Side-chain swaps in a minibinder against autolytic lysozyme

The target is autolytic lysozyme.

Target sequence: MLHGIDVSSFQSTSYDTDGLSFVFMKATEGRSYVNPRLTAQTKTGRDAGLVVGFYHFLWPGNLDDQADHFLQHAPDRPGDILAVDWENTSDGSHASNAEKDSFIRRLKHLRPHNRVMLYCNREFWLNVDRTSYAGDGLWIADYVTAGKPRIKAKWRIHQYSSQPHDKNVADFASKDALKEWAGG

Starting binder: MRGVPKSRFLAELDELARSPKASPEAKRLFRRAYSRYSRMPDEYVTDSEVEALIQAAKANGVELEEDDFR

In silico complex, binder last:
């Protein structure tokens, strides 16, 4: 399994890339938030030869605005991966199943050369999701042994720890296999 | 992916509301935010919401950054 991290404005622009095959940067959230470290964090990952991805924290409503906002900030390069971060906001609200699914489909339509993944935790996958749609692959959060998330569905990335930062394993035989899948 | 832990966000708001150098208006802002978020169910505050607080604090003469909530 390959190792990777995900970073947002709370992580360094010069994160440690030793032993990593991939990195995801938060690009945007909702209609207006942009990760102020996005460009520098992206450069760090590209300079280290990592497979690069970008994620958007999806709020309920205004789906076209959010998609346009995300894609204005996520670089448009074949082989980069896009992800939809589906979880609660502070007041316990979240995008509906229909919103989450149509948002992923909208991104795939607008960026046909990029894989689009669904990120969610185990609670969301088991108890909120009703459609089993994860775009091009499921990125599951469950803080247990790496590679052993407690779900039945096929997954591509497992976020298994948030300490000291978000740590992931990807279910690919090699970095070249990941690159081939990401390139299409 | 997770934003600022609510407990950390509340602790910073409490410290800001108690600062002897903050204006009465700024102190009210921080106390209202504290009350509002203490009643919210999620364990985390989103980056958009942290940014909204930073902008509100700036409008009241207090400069904050996301790092202040780490």
């Amino acid at each position: 399994m390959l190792h990777g991290i995900d970073v947002s404005s709370f992580q360094s622009t010069s994160y440690d890339t030793d032993g990593l095959s991939f990195v995801f940067m938060k690009a945007t959230e909702g209609r207006s938030y942009v990760n102020p470290r996005l460009t520098a964090q992206t450069k760090t990952g590209r300079d280290a030869g990592l497979v690069v991805g970008f994620y958007h924290f999806l709020w309920p409503g205004n789906l076209d605005d959010q998609a346009d906002h995300f894609l204005q900030h996520a670089p448009d390069r074949p082989g980069d991966i896009l992800a939809v971060d589906w979880e609660n906001t502070s007041d316990g609200s979240h995008a509906s199943n229909a919103e989450k699914d149509s948002f992923i489909r909208r991104l795939k339509h607008l960026r046909p050369h990029n894989r689009v993944m669904l990120y969610c935790n185990r609670e969301f996958w088991l108890n909120v999701d009703r459609t089993s749609y994860a775009g091009d692959g499921l990125w599951i959060a469950d803080y247990v042994t790496a590679g052993k998330p407690r779900i039945k569905a096929k997954w591509r990335i497992h976020q298994y720890s948030s300490q000291p930062h978000d740590k992931n394993v990807a279910d690919f035989a090699s970095k070249d296999a990941l690159k081939e899948w990401a390139g299409g | 992916m997770r934003g600022v832990p609510k407990s950390r966000f509340l602790a910073e708001l409490d410290e800001l509301a108690r600062s002897p150098k903050a204006s009465p208006e700024a102190k009210r802002l921080f106390r209202r935010a504290y009350s509002r978020y203490s009643r919210m169910p999620d364990e985390y505050v989103t980056d958009s919401e942290v940014e909204a607080l930073i902008q509100a604090a700036k409008a009241n003469g207090v400069e904050l950054e996301e790092d202040d909530f780490r």

All structures and changes in binding described here are a computational model's predictions, not measurements.

1. The binder swaps D42→T/S48→F have a strongly negative predicted effect. In the binder, loop residue 42 still touches the target's S90 but loses its backbone-to-backbone hydrogen bond to it. In helix 3, phenylalanine keeps the backbone bond to target E29 but lacks the hydroxyl that gave serine a further bond there. Either loss could matter, and the starting binder remains the parent sequence.

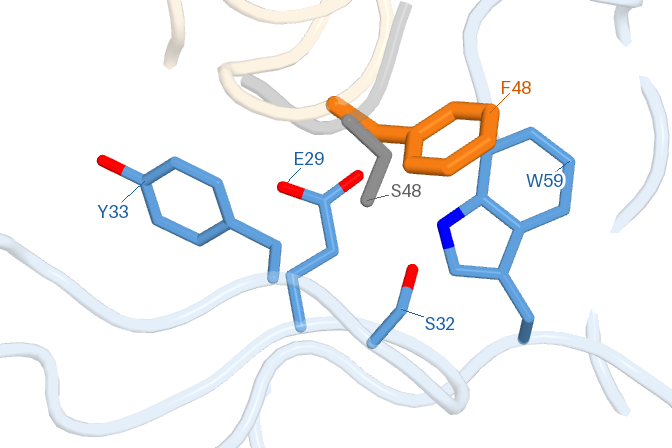
S48→F near target E29, Y33 and W59, with the old side chain in gray, the new one in orange and target residues in blue. Each close-up shows one of several predicted models, with close polar atoms joined by dashes; the text goes by what most predictions agree on, which may be fewer bonds.

2. With T46→I/E66→L, the modelled interface deteriorates sharply, and the binder cannot be placed reliably. In the parent sequence, loop residue T46 hydrogen-bonds to target E29 while lying against F57, W59 and T89, and binder E66 bonds to target S9 and Y33. Both replacements are hydrocarbon side chains unable to make those bonds, though their separate effects are unknown.

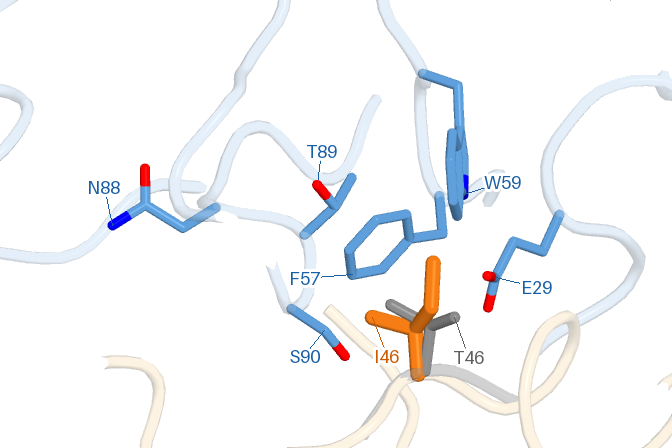
T46→I, laid onto the parent's pose, near target E29, F57, W59 and T89.

3. Y44→E/E66→L makes predicted affinity fall steeply, leaving no dependable model of the complex. Binder Y44 bonds to target S90 through its backbone, which glutamate could also do, but the swap trades a ring for a negative charge. Leucine at binder position 66 is shared with the previous round, making it a suspect without isolating it.

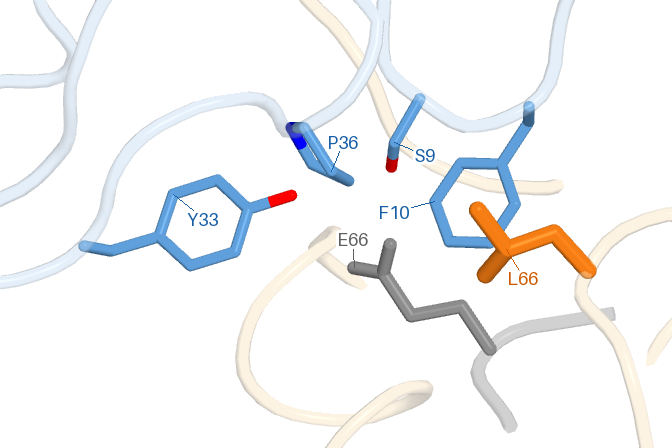
E66→L near target S9, F10, Y33 and P36.

4. For Y37→F/T46→V/E49→Y, the predicted effect is negative. Binder residue 37, in helix 2, loses its contact with target S90. Valine 46 keeps threonine's shape and neighbours and gains a backbone bond to S90, but cannot bond to target E29. Tyrosine 49, in helix 3, stays against target W59 and shifts its hydrogen bond from S90 to D91. The new contacts apparently do not repay the lost ones.

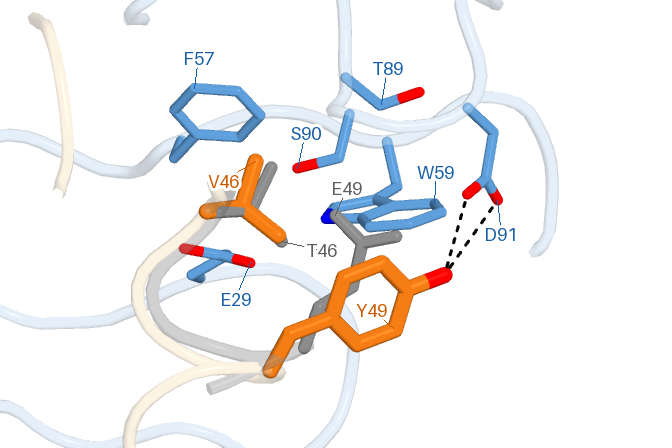
T46→V/E49→Y near target E29, F57, W59, S90 and D91.

5. Predicted affinity falls a long way with M1→L/P41→Y/D42→N, and the binding arrangement becomes uncertain. In the parent sequence, M1 nestles among the target's strand residues D6, Y55, Y119 and W139, with backbone bonds to D85 and E87. Branched leucine may fit there less well than flexible methionine. The other swaps alter the binder loop that meets target S90 and D91, so the cause is unresolved.

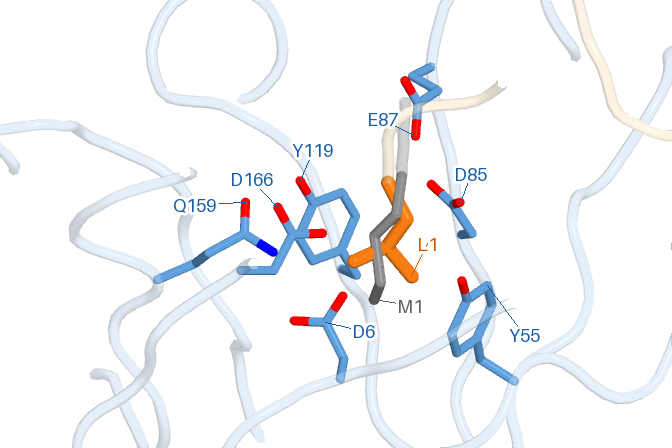
M1→L near target D6, Y55, D85, E87 and Y119.

6. G3→F/R70→F causes the modelled interface to deteriorate severely, with no trustworthy placement of the binder. Its G3 has no lasting target contact, but a ring there might crowd or stiffen the segment carrying M1. At the binder's other end, R70 lies against target F10 and bonds to its backbone, which a phenyl side chain cannot do.

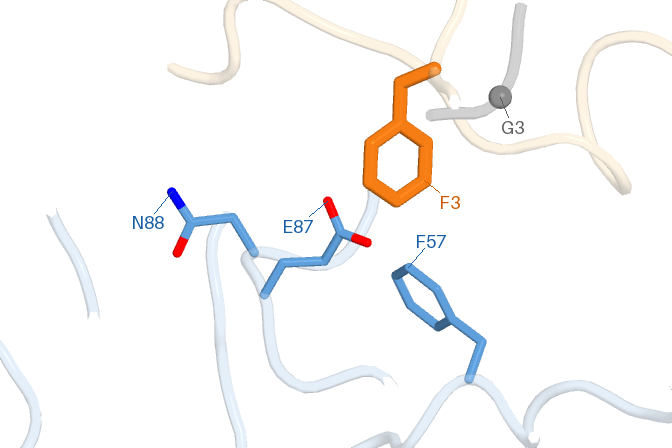
G3→F near target F57, E87 and N88.

7. The predicted effect of Y37→R/Y44→H/E49→D is strongly negative, and the model cannot settle on a complex. All three original binder residues meet target S90: Y37 by close contact, Y44 by a backbone bond and E49 by a hydrogen bond. Aspartate may be too short to span target S90 and W59 as E49 does, but that is only one possible cause.

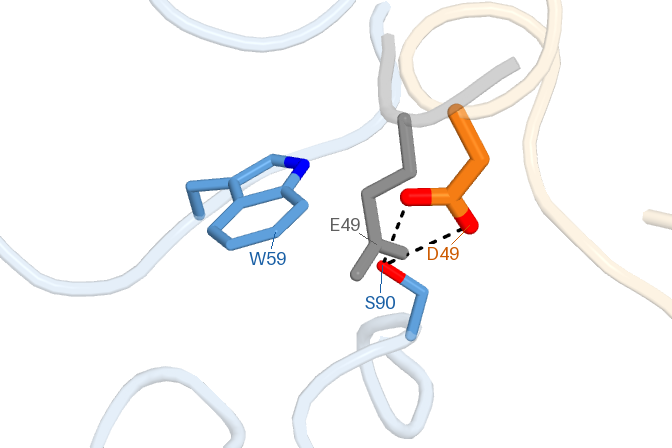
E49→D near target W59 and S90.

8. Under R2→Q/P41→Q/D42→S, predicted affinity falls sharply. Binder residue 2 only brushes the target before and after. The clearer changes lie along the target's S90 loop: glutamine 41 gives up proline's contact with D91, serine 42 loses the backbone bond to S90, and binder Y37 and Y44 lose their S90 contacts too. Removing a rigid proline may let the binder's loop change shape.

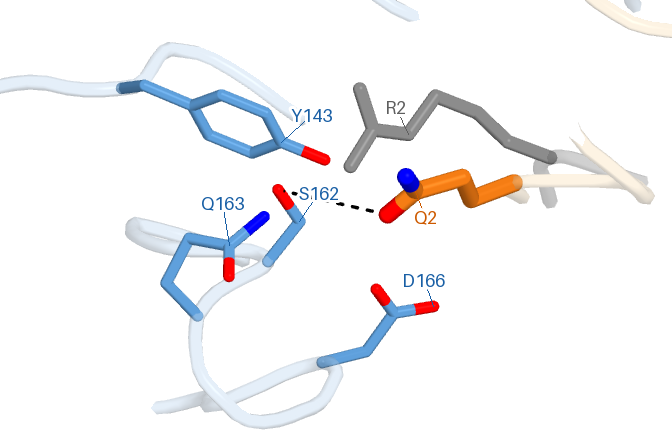
R2→Q near target Y143, S162 and D166.

9. P41→Q/D42→N also makes the modelled interface deteriorate greatly. Asparagine 42 bonds to the backbone of target T89, but the backbone pairing with S90 is gone, as is binder residue 41's contact with target D91. With R2 intact this time, the loop swaps alone suffice for a large loss, which suggests that the loop's geometry matters.

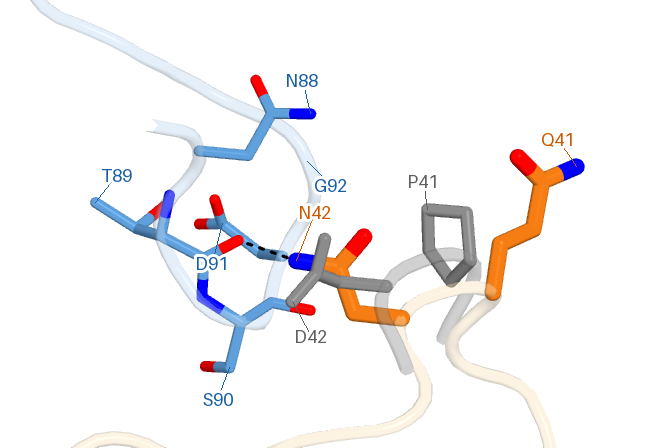
P41→Q/D42→N near target T89, S90 and D91.

10. With D47→E/D67→S, predicted affinity rises. At binder position 47, in helix 3, glutamate keeps aspartate's salt bridge to target K26 and contact with Y33. Longer by a methylene group, it also hydrogen-bonds to target S8 and S9 and lies against F10. Serine 67 gives up a salt bridge to target R37, so the added reach at 47 is the likelier source of the gain, though it is not tested alone. This variant becomes the parent sequence.

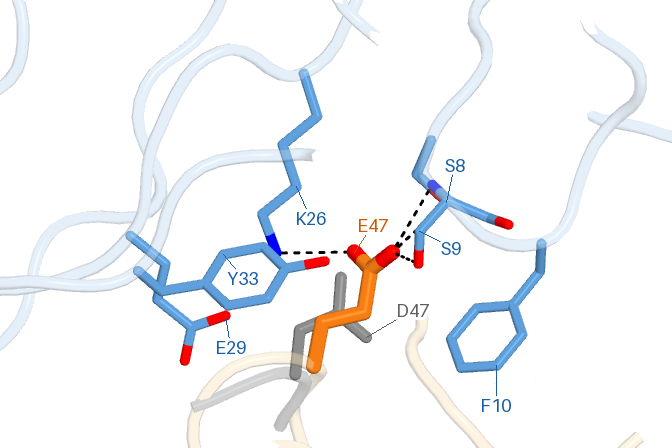
D47→E near target S8, S9, F10, K26 and Y33.

11. M1→E/Y44→L/S48→R has a heavily negative predicted effect, and no reliable complex emerges. Glutamate brings a negative charge to binder position 1, whose site holds aromatic rings and the target's acidic D6, D85 and E87, so repulsion is plausible. Arginine adds bulk where binder S48 sits close to target E29 and Y33. Binder Y44 only grazes target S90 in this parent sequence.

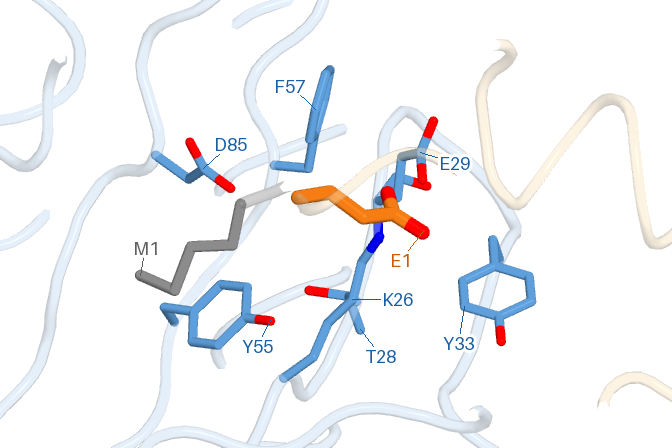
M1→E, laid onto the parent's pose, near target K26, Y55, F57 and D85.

12. The modelled interface deteriorates with D42→G/E66→V. Glycine 42 preserves the backbone bond to target S90, although the side-chain contact goes. Valine 66 stays against target F10 but cannot make glutamate's bonds to S9 and Y33. Binder M1 also loses its backbone bond to target E87, so the cost may be spread across the interface.

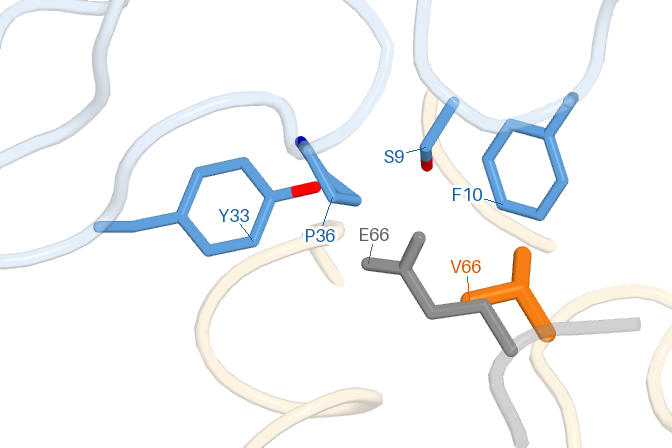
E66→V near target S9, F10, Y33 and P36.

13. M1→V/Y44→F/S48→Y sends predicted affinity far down. Valine 1 retains the backbone bonds to target D85 and E87 but no longer reaches W139, as expected of a shorter side chain. Phenylalanine 44 remains marginal. Tyrosine 48 adds contact with target W59, yet binder Y37 and T46 lose touch with target S90 and T89 respectively. A poorly filled pocket and crowding at 48 could both contribute.

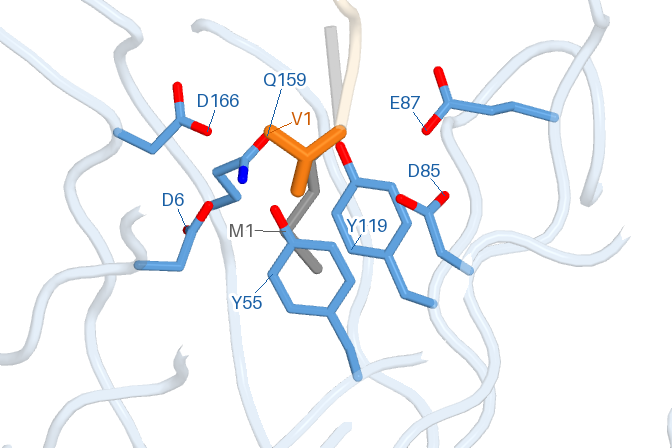
M1→V near target D6, Y55, D85, E87 and Y119.

14. For D42→G/S48→G/R70→Q, the predicted effect is positive. The binder's glycines shed side-chain contacts but keep their backbone bonds, 42 to target S90 and 48 to target E29. Binder E47 gains a hydrogen bond to target Y33, perhaps because helix 3 can sit differently. Glutamine 70 holds target F10 as arginine does, without the positive charge. No swap can be credited singly, and all three pass into the new parent sequence.

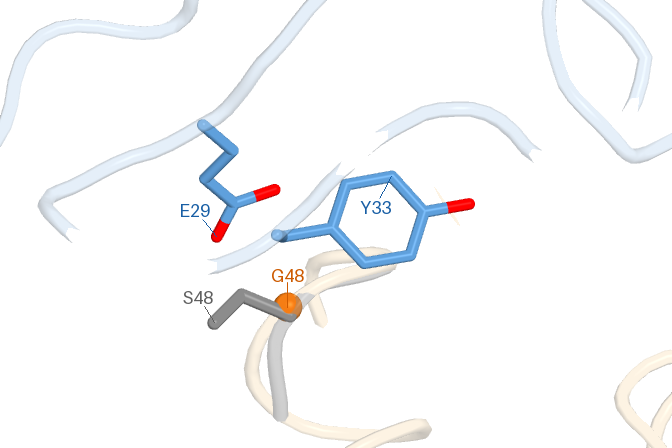
S48→G near target E29 and Y33.

15. Predicted affinity falls markedly with T46→S/E47→D/Q70→R. Serine 46 keeps the bond to target E29 and the contact with F57. Aspartate 47 retains the salt bridge to target K26 but loses S8, S9 and F10, while arginine 70 brings a like charge near target R37. The retreat at 47 mirrors round 10 and supports the inference that glutamate's length matters.

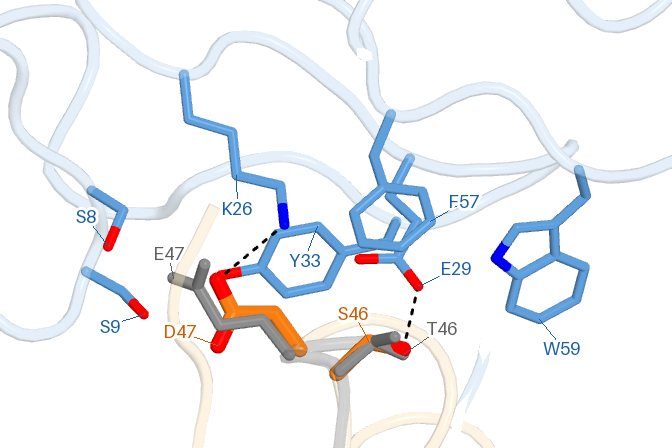
T46→S/E47→D near target S8, S9, K26, E29 and F57.

16. With Y44→W/E47→R/E51→D, the modelled interface deteriorates. Arginine 47 still meets target S8 and F10 and forms a salt bridge with D166, but gives up K26, S9 and Y33. In the same helix, aspartate 51 bonds to target Y33 and touches S9 and P36, while tryptophan 44 merely skims the target. The new polar contacts seem not to replace glutamate's network, and binder Y37 and E49 also lose contacts with target S90.

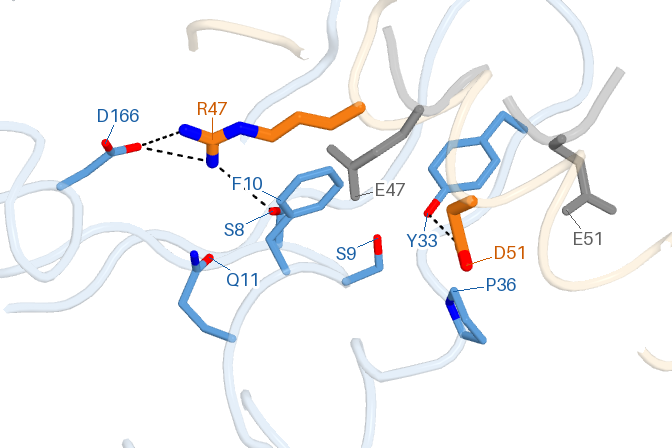
E47→R/E51→D near target S8, S9, F10, Y33 and D166.

17. The modelled interface improves with K6→M/M40→L/E66→V, giving a new parent sequence. Methionine 6, in helix 1, comes just within reach of target S90, and loop residue 40 keeps its contacts with S90 and D91. Valine 66 exchanges hydrogen bonds to target S9 and Y33 for close contact with S9 and F10. The contacts do not readily explain the gain. Since E66→V also figures in round 12's loss, its value may depend on the accompanying swaps.

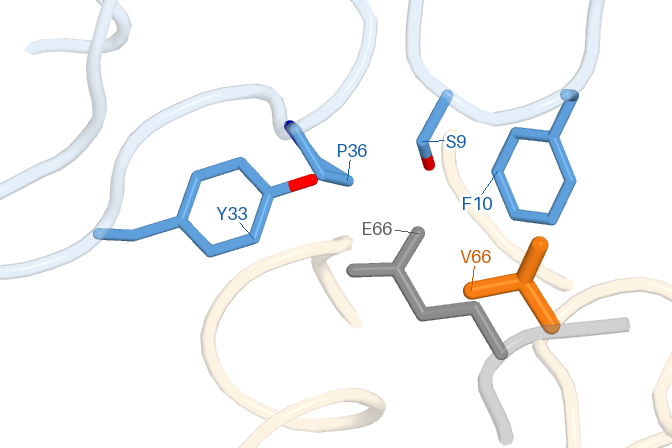
E66→V near target S9, F10, Y33 and P36.

18. G42→T/E51→L has a large negative predicted effect. Leucine 51 touches target Y33 as glutamate does. Threonine 42 bonds to the backbone of target S90 through its side chain, but the backbone-to-backbone bond disappears, along with binder Y37's contact with S90 and R2's with target Y143. As in round 1, branched threonine may disfavor the required loop shape, though the lost charge at 51 could also count.

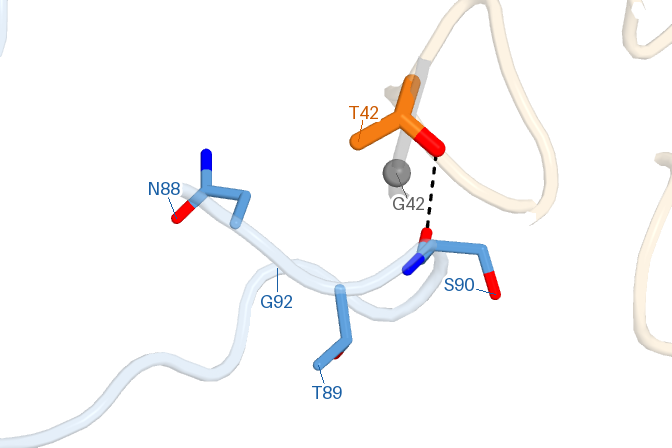
G42→T near target N88, T89, S90 and G92.

The best design comes from round 17 and carries K6→M/M40→L/D42→G/D47→E/S48→G/E66→V/D67→S/R70→Q. Its predicted affinity is far above that of the starting binder, and its interface is modelled with confidence.

Final binder: MRGVPMSRFLAELDELARSPKASPEAKRLFRRAYSRYSRLPGEYVTEGEVEALIQAAKANGVELEVSDFQ

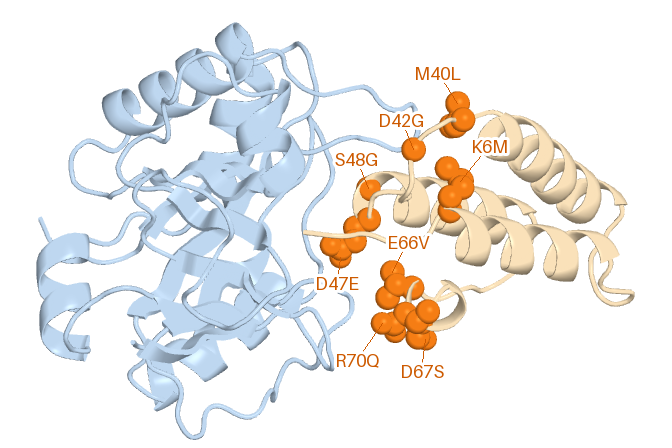
The whole final complex, with the target in pale blue, the binder in pale orange and side chains that differ from the start as orange spheres.

The predictions favor a long, flexible, nonpolar side chain at binder position 1, where methionine reaches target Y55, Y119 and W139 while its backbone bonds to D85 and E87. In helix 3 they favor glutamate at 47, long enough to link target K26 with S8, S9 and Y33, and glycine at 48, which bonds to E29 through its backbone. On either side, binder T46 offers a hydroxyl to target E29, and E49 spans target W59 and S90. Along the target's S90 and D91, the favored binder keeps Y37 and P41, has leucine at 40, and preserves the backbone pairing at 42, as glycine and aspartate do. Target F10 takes nonpolar contact from binder V4 and V66, joined by neutral Q70.

Because the swaps come in groups, the cautions are inferences. The predictions argue against branched or acidic residues at binder position 1, threonine, serine or asparagine at 42, a shorter or positively charged residue at 47, bulk at 48 and leucine at 66. Added contacts tend not to help when they come at the expense of the binder's hold on the target's S90 loop.